# Fitting a nanobody to a Mycobacteroides PE domain protein

How does a binder cover greasy side chains when charged ones lie right beside them? This site on a PE domain-containing protein from Mycobacteroides mixes leucines, methionines and a tryptophan with acidic residues and an arginine. Burying hydrocarbon is generally favorable, but burying a charge without a partner is costly.

The target sequence is: MSWRNTASAEAQEALDTLLSTSIDLAVQNLQKSDSFIPFAVTVNAGQEHSLLSGAGEDAKQTIATLERELASQKDDLAAYALAYDTYVAALGSDAIEVRLQHREGAAMTVHAPYSKRGSIVEVGDLIAQSTTRTIW

The starting binder, a nanobody, is: QLQLVESGGGLVQAGGSMRLSCAASGSIRYFVMGWHRQAPGKQRELVAAINSDGTNYDDSVKGRFTISRDNTKNTVYLQMNSLKVEDTAVYYCARWISMEDFDWVYWGQGTQVTVSS

In silico complex, binder last:
Amino acid sequence: MSWRNTASAEAQEALDTLLSTSIDLAVQNLQKSDSFIPFAVTVNAGQEHSLLSGAGEDAKQTIATLERELASQKDDLAAYALAYDTYVAALGSDAIEVRLQHREGAAMTVHAPYSKRGSIVEVGDLIAQSTTRTIW
Amino acid sequence: QLQLVESGGGLVQAGGSMRLSCAASGSIRYFVMGWHRQAPGKQRELVAAINSDGTNYDDSVKGRFTISRDNTKNTVYLQMNSLKVEDTAVYYCARWISMEDFDWVYWGQGTQVTVSS
């Protein structure tokens, strides 16, 4: 199901950029380490992008903290991506999970399956799922 | 908006070769890139696709067409050899999410390929 039939051109561009940027950053971190700390990439109403870096050892707690920070900024944000490492049993693969939301209402989760051999990270076909979850 | 701009089309004699190019205004790295074609009076059909796992071709073009990509230049190519009159069509570049899910699709404007006998 494609959200592109209902989203504005601005929303489509924002979500495309956030998705590509998030996967690139995750891959860069995976090239240096076996996992990456969760992070968020945001765009505000002025089309300025920012990175919210996670911290700490517990991925679930880090994600929860990032979600609270994103929610606290909801009046200033146009869109965000929240990215973290996961395992998708249906694919039998590690994946970069990117949760995308736009204030207009588009919300989706994208999985980028990957394999890692030393510093070589290979990303497979993306899988997208519409969601109804939003901070707005 | 992501823009896809095709080039390289035109008139060619049957048996000849032609190379199409598609330049993207943004990243293609993690997406499926492909070429579709639409002949007069027919539905648009997938010709060739390329992702991180490999390539896929319609049976009518296997062995004659080769898709390739350069992610650092955000460009995808279609090398067409041994062209036949039935290859005459408008060729469209596309970027979409995955081989299993034709979502997030962007289309180029198309380039005409005409194969004369």

Numbering runs sequentially along each chain and follows no antibody scheme. Every complex here is a computed model, so structures and binding outcomes are predictions, not measurements. Each mutant is built on and compared with the current lead, the best design so far.

## 1. Phe31Leu

Does Phe31Leu strengthen the binder's hold on the target? No, predicted binding gets far weaker.

In the binder's CDR1 loop, Phe31 rests against target Leu19 and Leu126. With leucine there, the binder cannot be placed reliably. Leucine is still hydrophobic, so the ring's size or flat shape may be what this design needs. The starting design remains the lead.

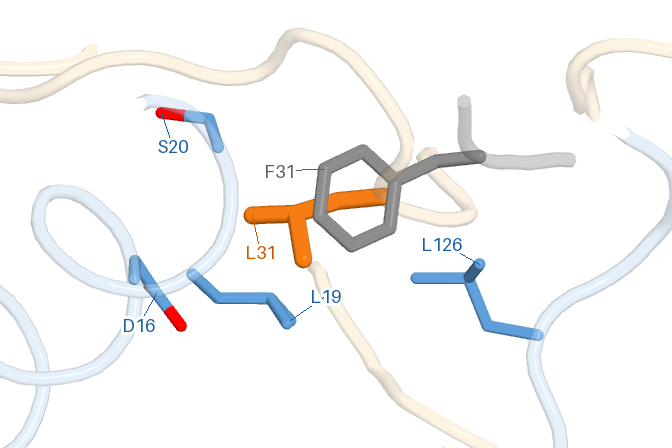
Phe31Leu is shown near target Asp16, Leu19, Ser20 and Leu126, with the old side chain gray, the new one orange and target residues blue. These views use one predicted model apiece and draw its polar contacts as dashes; the text goes by what most predictions agree on, which may be fewer bonds.

## 2. Ser27Asp

Is Ser27Asp a gain-of-affinity mutation? No, it reduces predicted affinity.

Ser27 in CDR1 only grazes target Ser20, whereas aspartate brings a negative charge near target Asp24. Binder Arg29 gains a salt bridge to Asp24, but binder Tyr30 loses its packing there and binder Tyr106 lets go of target Arg4. Repulsion plausibly unsettles the interface, and the mutation is dropped.

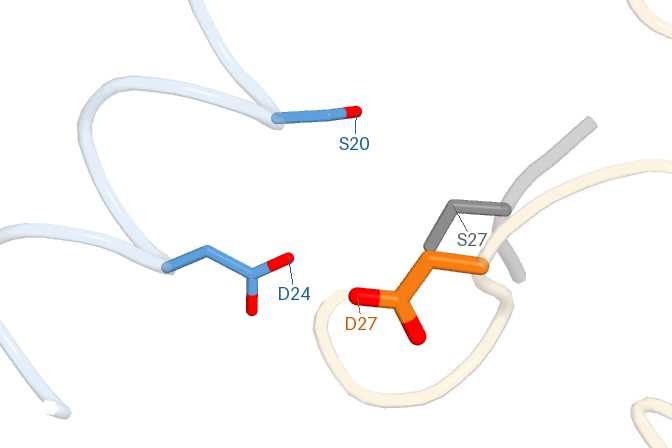
Ser27Asp is shown with target Ser20 and Asp24.

## 3. Met99Gly and Val105Trp

Is the joint effect of Met99Gly and Val105Trp on affinity enhancing, neutral or detrimental? Enhancing, by prediction.

Both sit in CDR3. Met99 has no stable partner, and glycine there only brushes target Ile127 and Ala128. Position 105 skims target Arg4 before and after. Elsewhere, binder Asp103 gains packing against target Trp3, while binder Gln1 and Trp104 lose theirs against target Ala9 and Arg4, respectively. The loop may settle differently, but neither mutation can take the credit alone. Both enter the current lead.

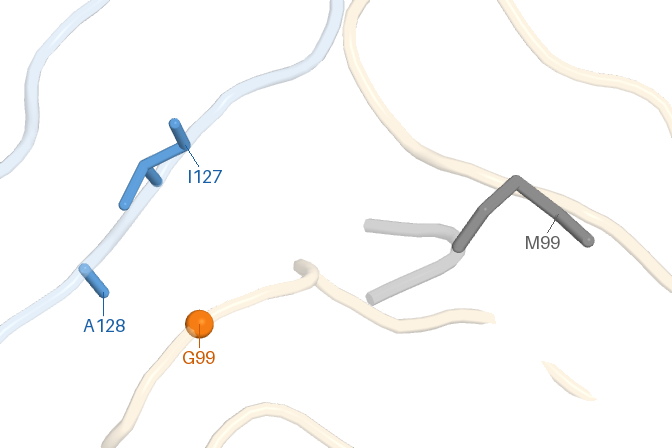
Met99Gly is shown near target Ile127 and Ala128, with the old binder laid onto the new pose.

## 4. Tyr30Thr and Tyr106Thr

True or false: Tyr30Thr with Tyr106Thr makes a weaker binder? True, it is predicted to be much weaker.

Tyr30 in CDR1 lies against target Ile23, Val123 and Leu126 and hydrogen-bonds to Asp24. Tyr106 in CDR3 hydrogen-bonds to target Arg4 and Asp16. The mutant has no dependable bound arrangement. Threonine keeps a hydroxyl but probably lacks the reach, although the blame cannot be divided between the positions. Both tyrosines stay in the current lead.

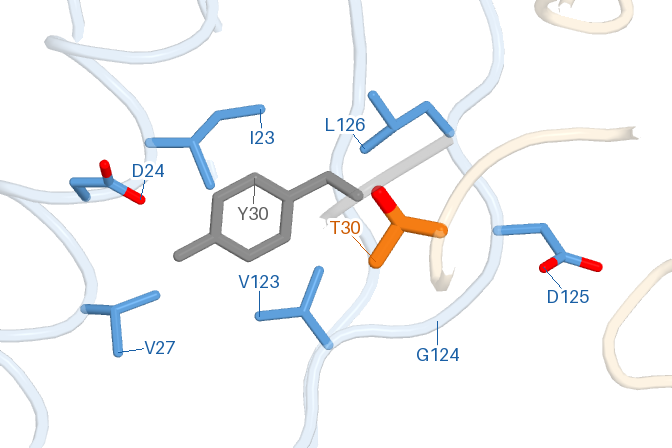
Tyr30Thr is shown with target Ile23, Asp24, Val27 and Val123 through Leu126.

## 5. Asp103Ser

Before Asp103Ser goes on an order sheet, does it hurt binding? No, it is predicted to be essentially neutral.

Asp103 in CDR3 forms hydrogen bonds with target Ser2, Trp3 and Arg4. Serine is left with just a bond from its backbone to Ser2. The lost bonds may be worth little on balance, since polar groups give up water to form them. The current lead is unchanged.

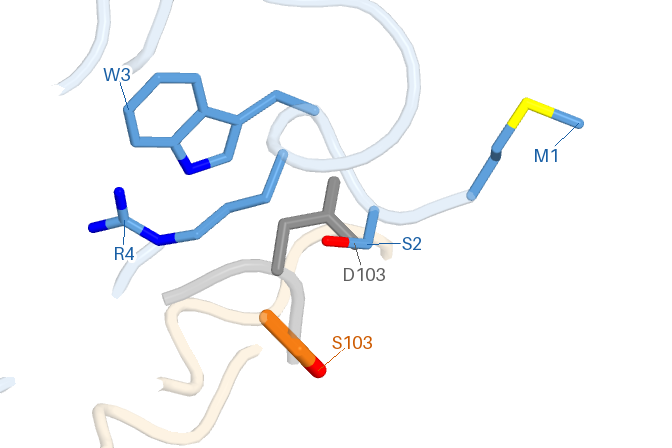
Asp103Ser is shown with target Met1, Ser2, Trp3 and Arg4.

## 6. Ser52Arg

Does Ser52Arg tighten the binder's grip? No, modelled binding gets weaker.

Ser52 in CDR2 nestles against target Gly124 and hydrogen-bonds to Asp125 through both side chain and backbone. Arginine instead leans on target Val123 and bonds to its backbone. A small hydroxyl seems to suit this target loop better than a long cation, so serine stays.

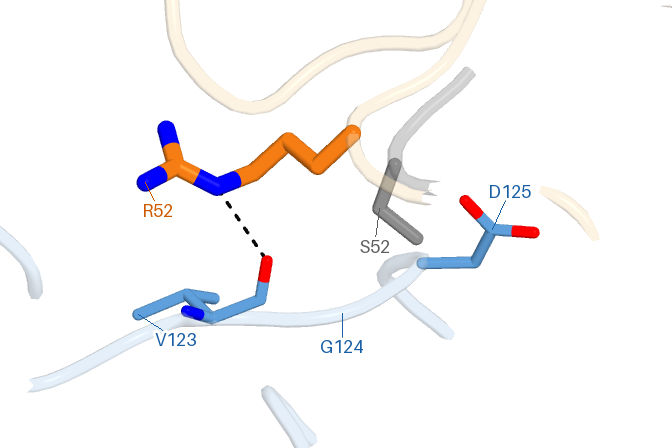
Ser52Arg is shown with target Val123, Gly124 and Asp125.

## 7. Ser52Lys

Does Ser52Lys bring a gain in affinity? No, computed affinity falls.

Lysine makes a salt bridge with target Glu122, touches Val123 and Gly124, and keeps the backbone bond to Asp125. Like arginine, however, it gives up the bonds made by the serine hydroxyl, and the new ion pair apparently cannot repay that loss. Serine stays again.

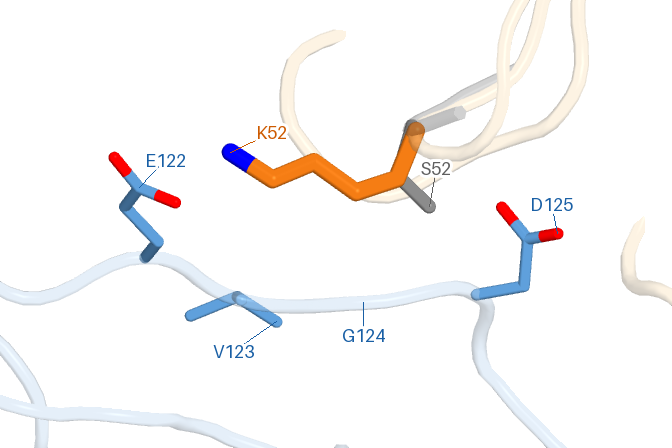
Ser52Lys is shown with target Glu122 through Asp125.

## 8. Asp103Glu

How would you classify Asp103Glu: enhancing, neutral or detrimental? Enhancing, with a large predicted gain.

Glutamate itself does less than aspartate, keeping only packing and a backbone hydrogen bond at target Ser2. Its binder neighbor Phe102, however, now settles against target Trp3, Met108 and Ala128. This hydrophobic contact may explain the gain, which comes despite lost hydrogen bonds from binder Gln1 to target Glu13 and from binder Tyr106 to target Arg4. This mutant becomes the current lead.

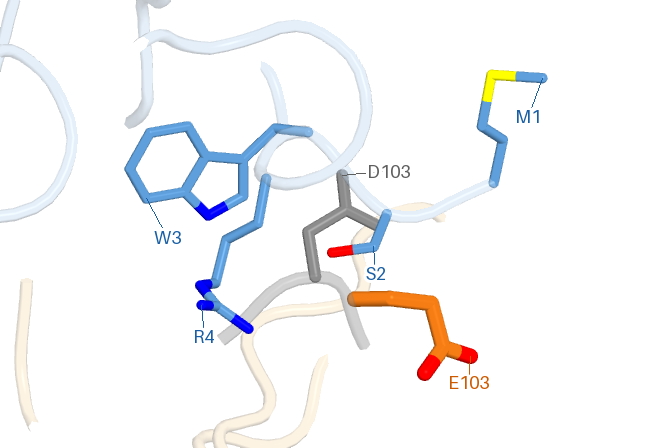
Asp103Glu is shown with target Met1, Ser2, Trp3 and Arg4.

## 9. Val32Pro

True or false: Val32Pro weakens binding? True, the mutant is expected to bind more weakly.

Valine and proline at this CDR1 position both make only glancing contact with target Asp125, so the contacts do not explain the result. Proline restricts the backbone and removes an amide hydrogen, which might disturb the loop. Valine is retained.

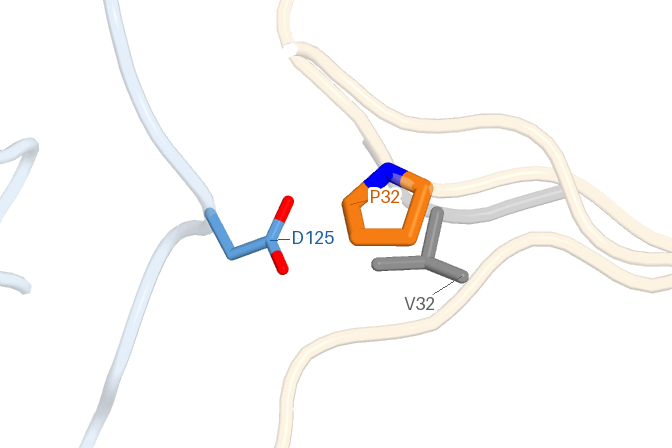
Val32Pro is shown with target Asp125.

## 10. Tyr106Asp

If you order Tyr106Asp, should you expect binding to suffer? No, it is predicted to help.

In the current lead, Tyr106 lies against target Arg4 and Asp16 without hydrogen-bonding to them. Aspartate stays against Arg4 and adds a salt bridge, a likely source of the gain, especially as binder Arg95 now brings its own positive charge near Arg4. Binder Glu103 also gains contacts with target Met1 and Trp3, while binder Tyr30 and Phe31 lose some packing. The mutation joins the current lead.

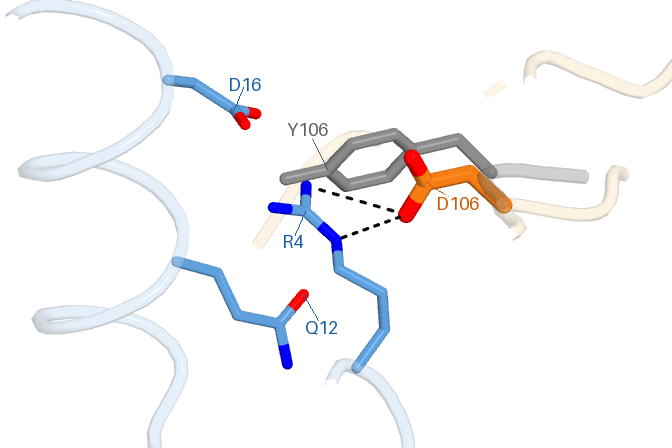
Tyr106Asp is shown with target Arg4, Gln12 and Asp16.

## 11. Ile97Met

Does Ile97Met strengthen the hold on the target? No, predicted binding stays roughly where it was.

Ile97 in CDR3 covers target Leu126, Ile127 and Ala128, and methionine trades Ile127 for Val110. Binder Phe31 regains target Leu19, while binder Glu103 loses target Met1. Either hydrophobic side chain seems adequate against these strands, and isoleucine stays.

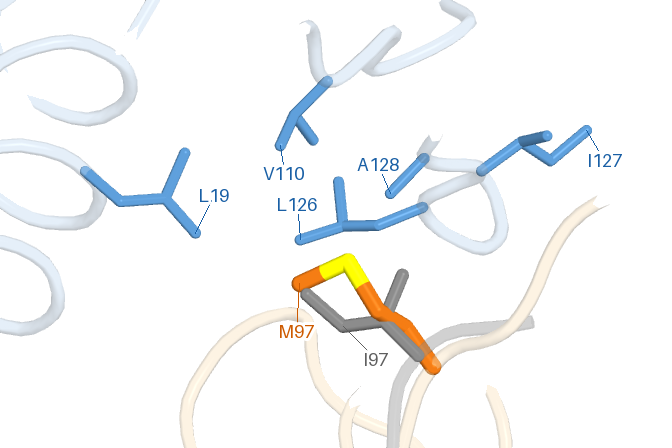
Ile97Met is shown with target Leu19, Val110 and Leu126 through Ala128.

## 12. Glu103Ala

Is Glu103Ala a gain-of-affinity mutation? No, computed affinity is about the same.

Alanine loses the contact with target Met1 but still touches Ser2 and keeps the backbone hydrogen bonds to Ser2 and Trp3. In the current lead, then, this position appears to work mostly through its backbone, with no need for a charge. Glutamate is retained.

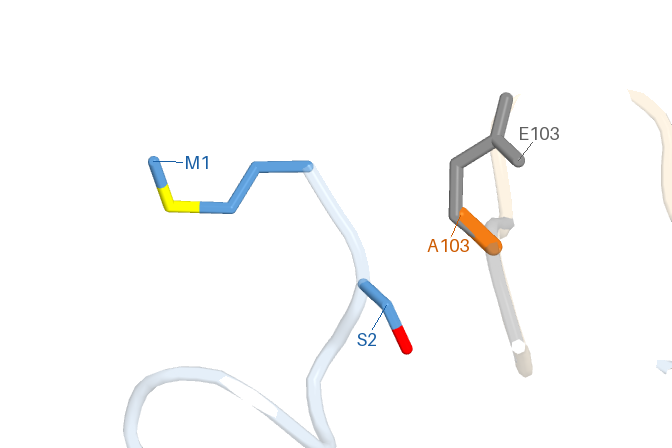
Glu103Ala is shown with target Met1 and Ser2.

## 13. Phe102Leu

Would you call Phe102Leu enhancing, neutral or detrimental? Neutral, according to the prediction.

Phe102 in CDR3 spans target Trp3, Met108, Ala128, Gln129 and Ser130. Leucine reaches all but Ser130, which now hydrogen-bonds with binder Asp101. Hydrophobic coverage may matter more here than aromaticity, though the new bonds could also be compensating. The current lead keeps phenylalanine.

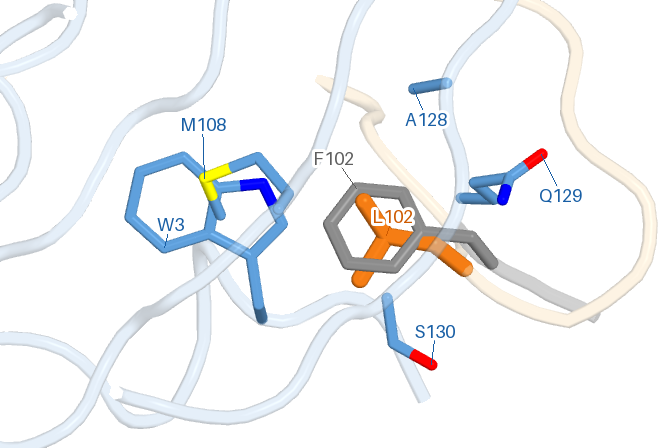
Phe102Leu is shown with target Trp3, Met108 and Ala128 through Ser130.

## 14. Glu103Met

True or false: Glu103Met makes a weaker binder? False, its modelled binding hardly shifts.

The backbone bonds to target Ser2 and Trp3 persist, but the side chain moves from Met1 and Ser2 to Met108, Ala128, Gln129 and Ser130. Binder Phe102 loses target Trp3, Met108 and Ala128, while binder Glu100 gains hydrogen bonds to the target strand. This looks like one hydrophobic group replacing another on the same patch, and the current lead stands.

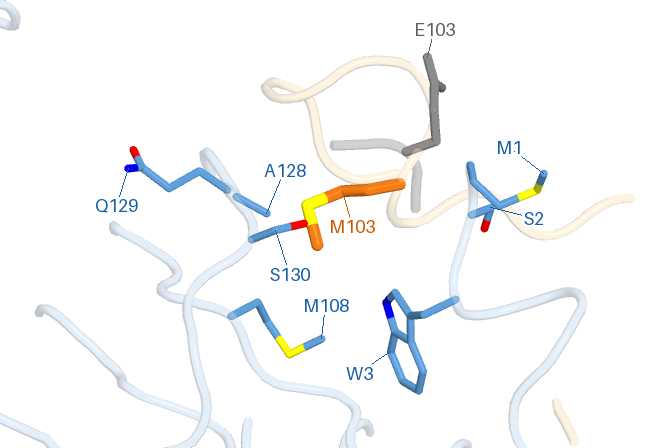
Glu103Met is shown with target Met1 through Trp3, Met108 and Ala128 through Ser130.

## 15. Phe31Tyr

Before you order Phe31Tyr, does it hurt binding? No, the predicted effect is essentially neutral.

Phe31 now only grazes target Leu19, and tyrosine lightly brushes Leu19 and Asp16. Binder Trp104 exchanges target Leu100 for Val110. Tyrosine preserves the ring that leucine removed, which may explain why it is tolerated, although those mutations are made in different leads. Phenylalanine stays.

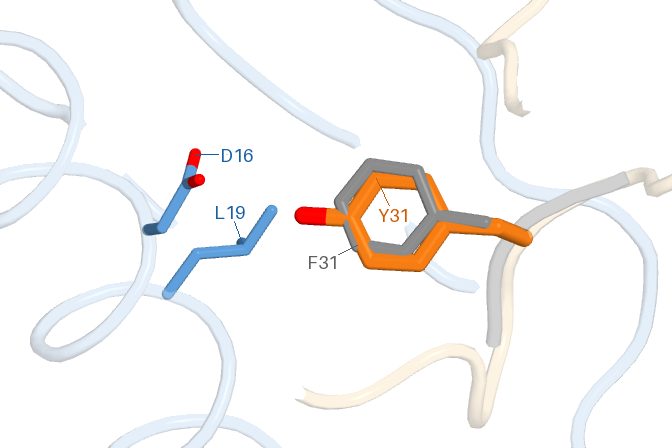
Phe31Tyr is shown with target Asp16 and Leu19.

## What this target wants

The best design overall is mutant 10, which carries Met99Gly, Asp103Glu, Val105Trp and Tyr106Asp. It is predicted to bind far better than the start, and its interface is modelled with confidence.

Its sequence is: QLQLVESGGGLVQAGGSMRLSCAASGSIRYFVMGWHRQAPGKQRELVAAINSDGTNYDDSVKGRFTISRDNTKNTVYLQMNSLKVEDTAVYYCARWISGEDFEWWDWGQGTQVTVSS

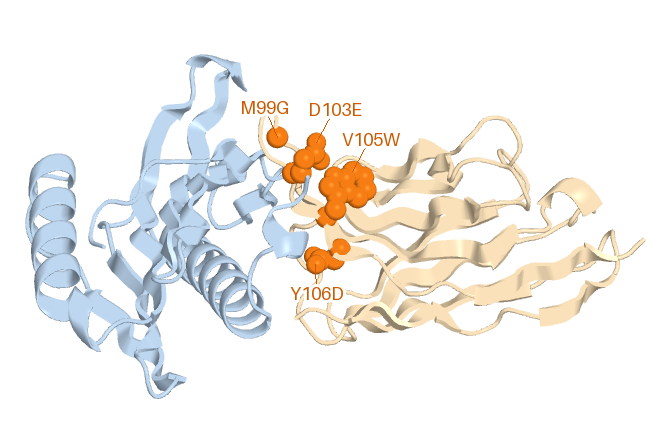
The final complex is shown with the target pale blue, the binder pale orange and the side chains that differ from the start as orange spheres.

The predictions favor hydrophobic coverage from CDR3. Binder position 97 accepts isoleucine or methionine against target Leu126 and Ala128, and position 102 accepts phenylalanine or leucine against target Trp3 and Met108. Binder Trp104, never mutated, shares that patch. Position 103 supplies backbone hydrogen bonds: glutamate does much better than aspartate, yet alanine and methionine serve about as well in the final design. Gly99 and Trp105 are supported only as a pair.

Around this core, the models favor matched polar partners: binder Asp106 with target Arg4, binder Arg95 (also never mutated) with target Asp16, and the small binder Ser52 with target Asp125. They support an aromatic ring at binder position 31 and, less certainly, tyrosine at 30.

They disfavor aspartate at binder position 27 near target Asp24, long cations at 52, proline at 32 and paired threonines at 30 and 106. A new salt bridge is worth judging alongside the contacts that are lost when it forms.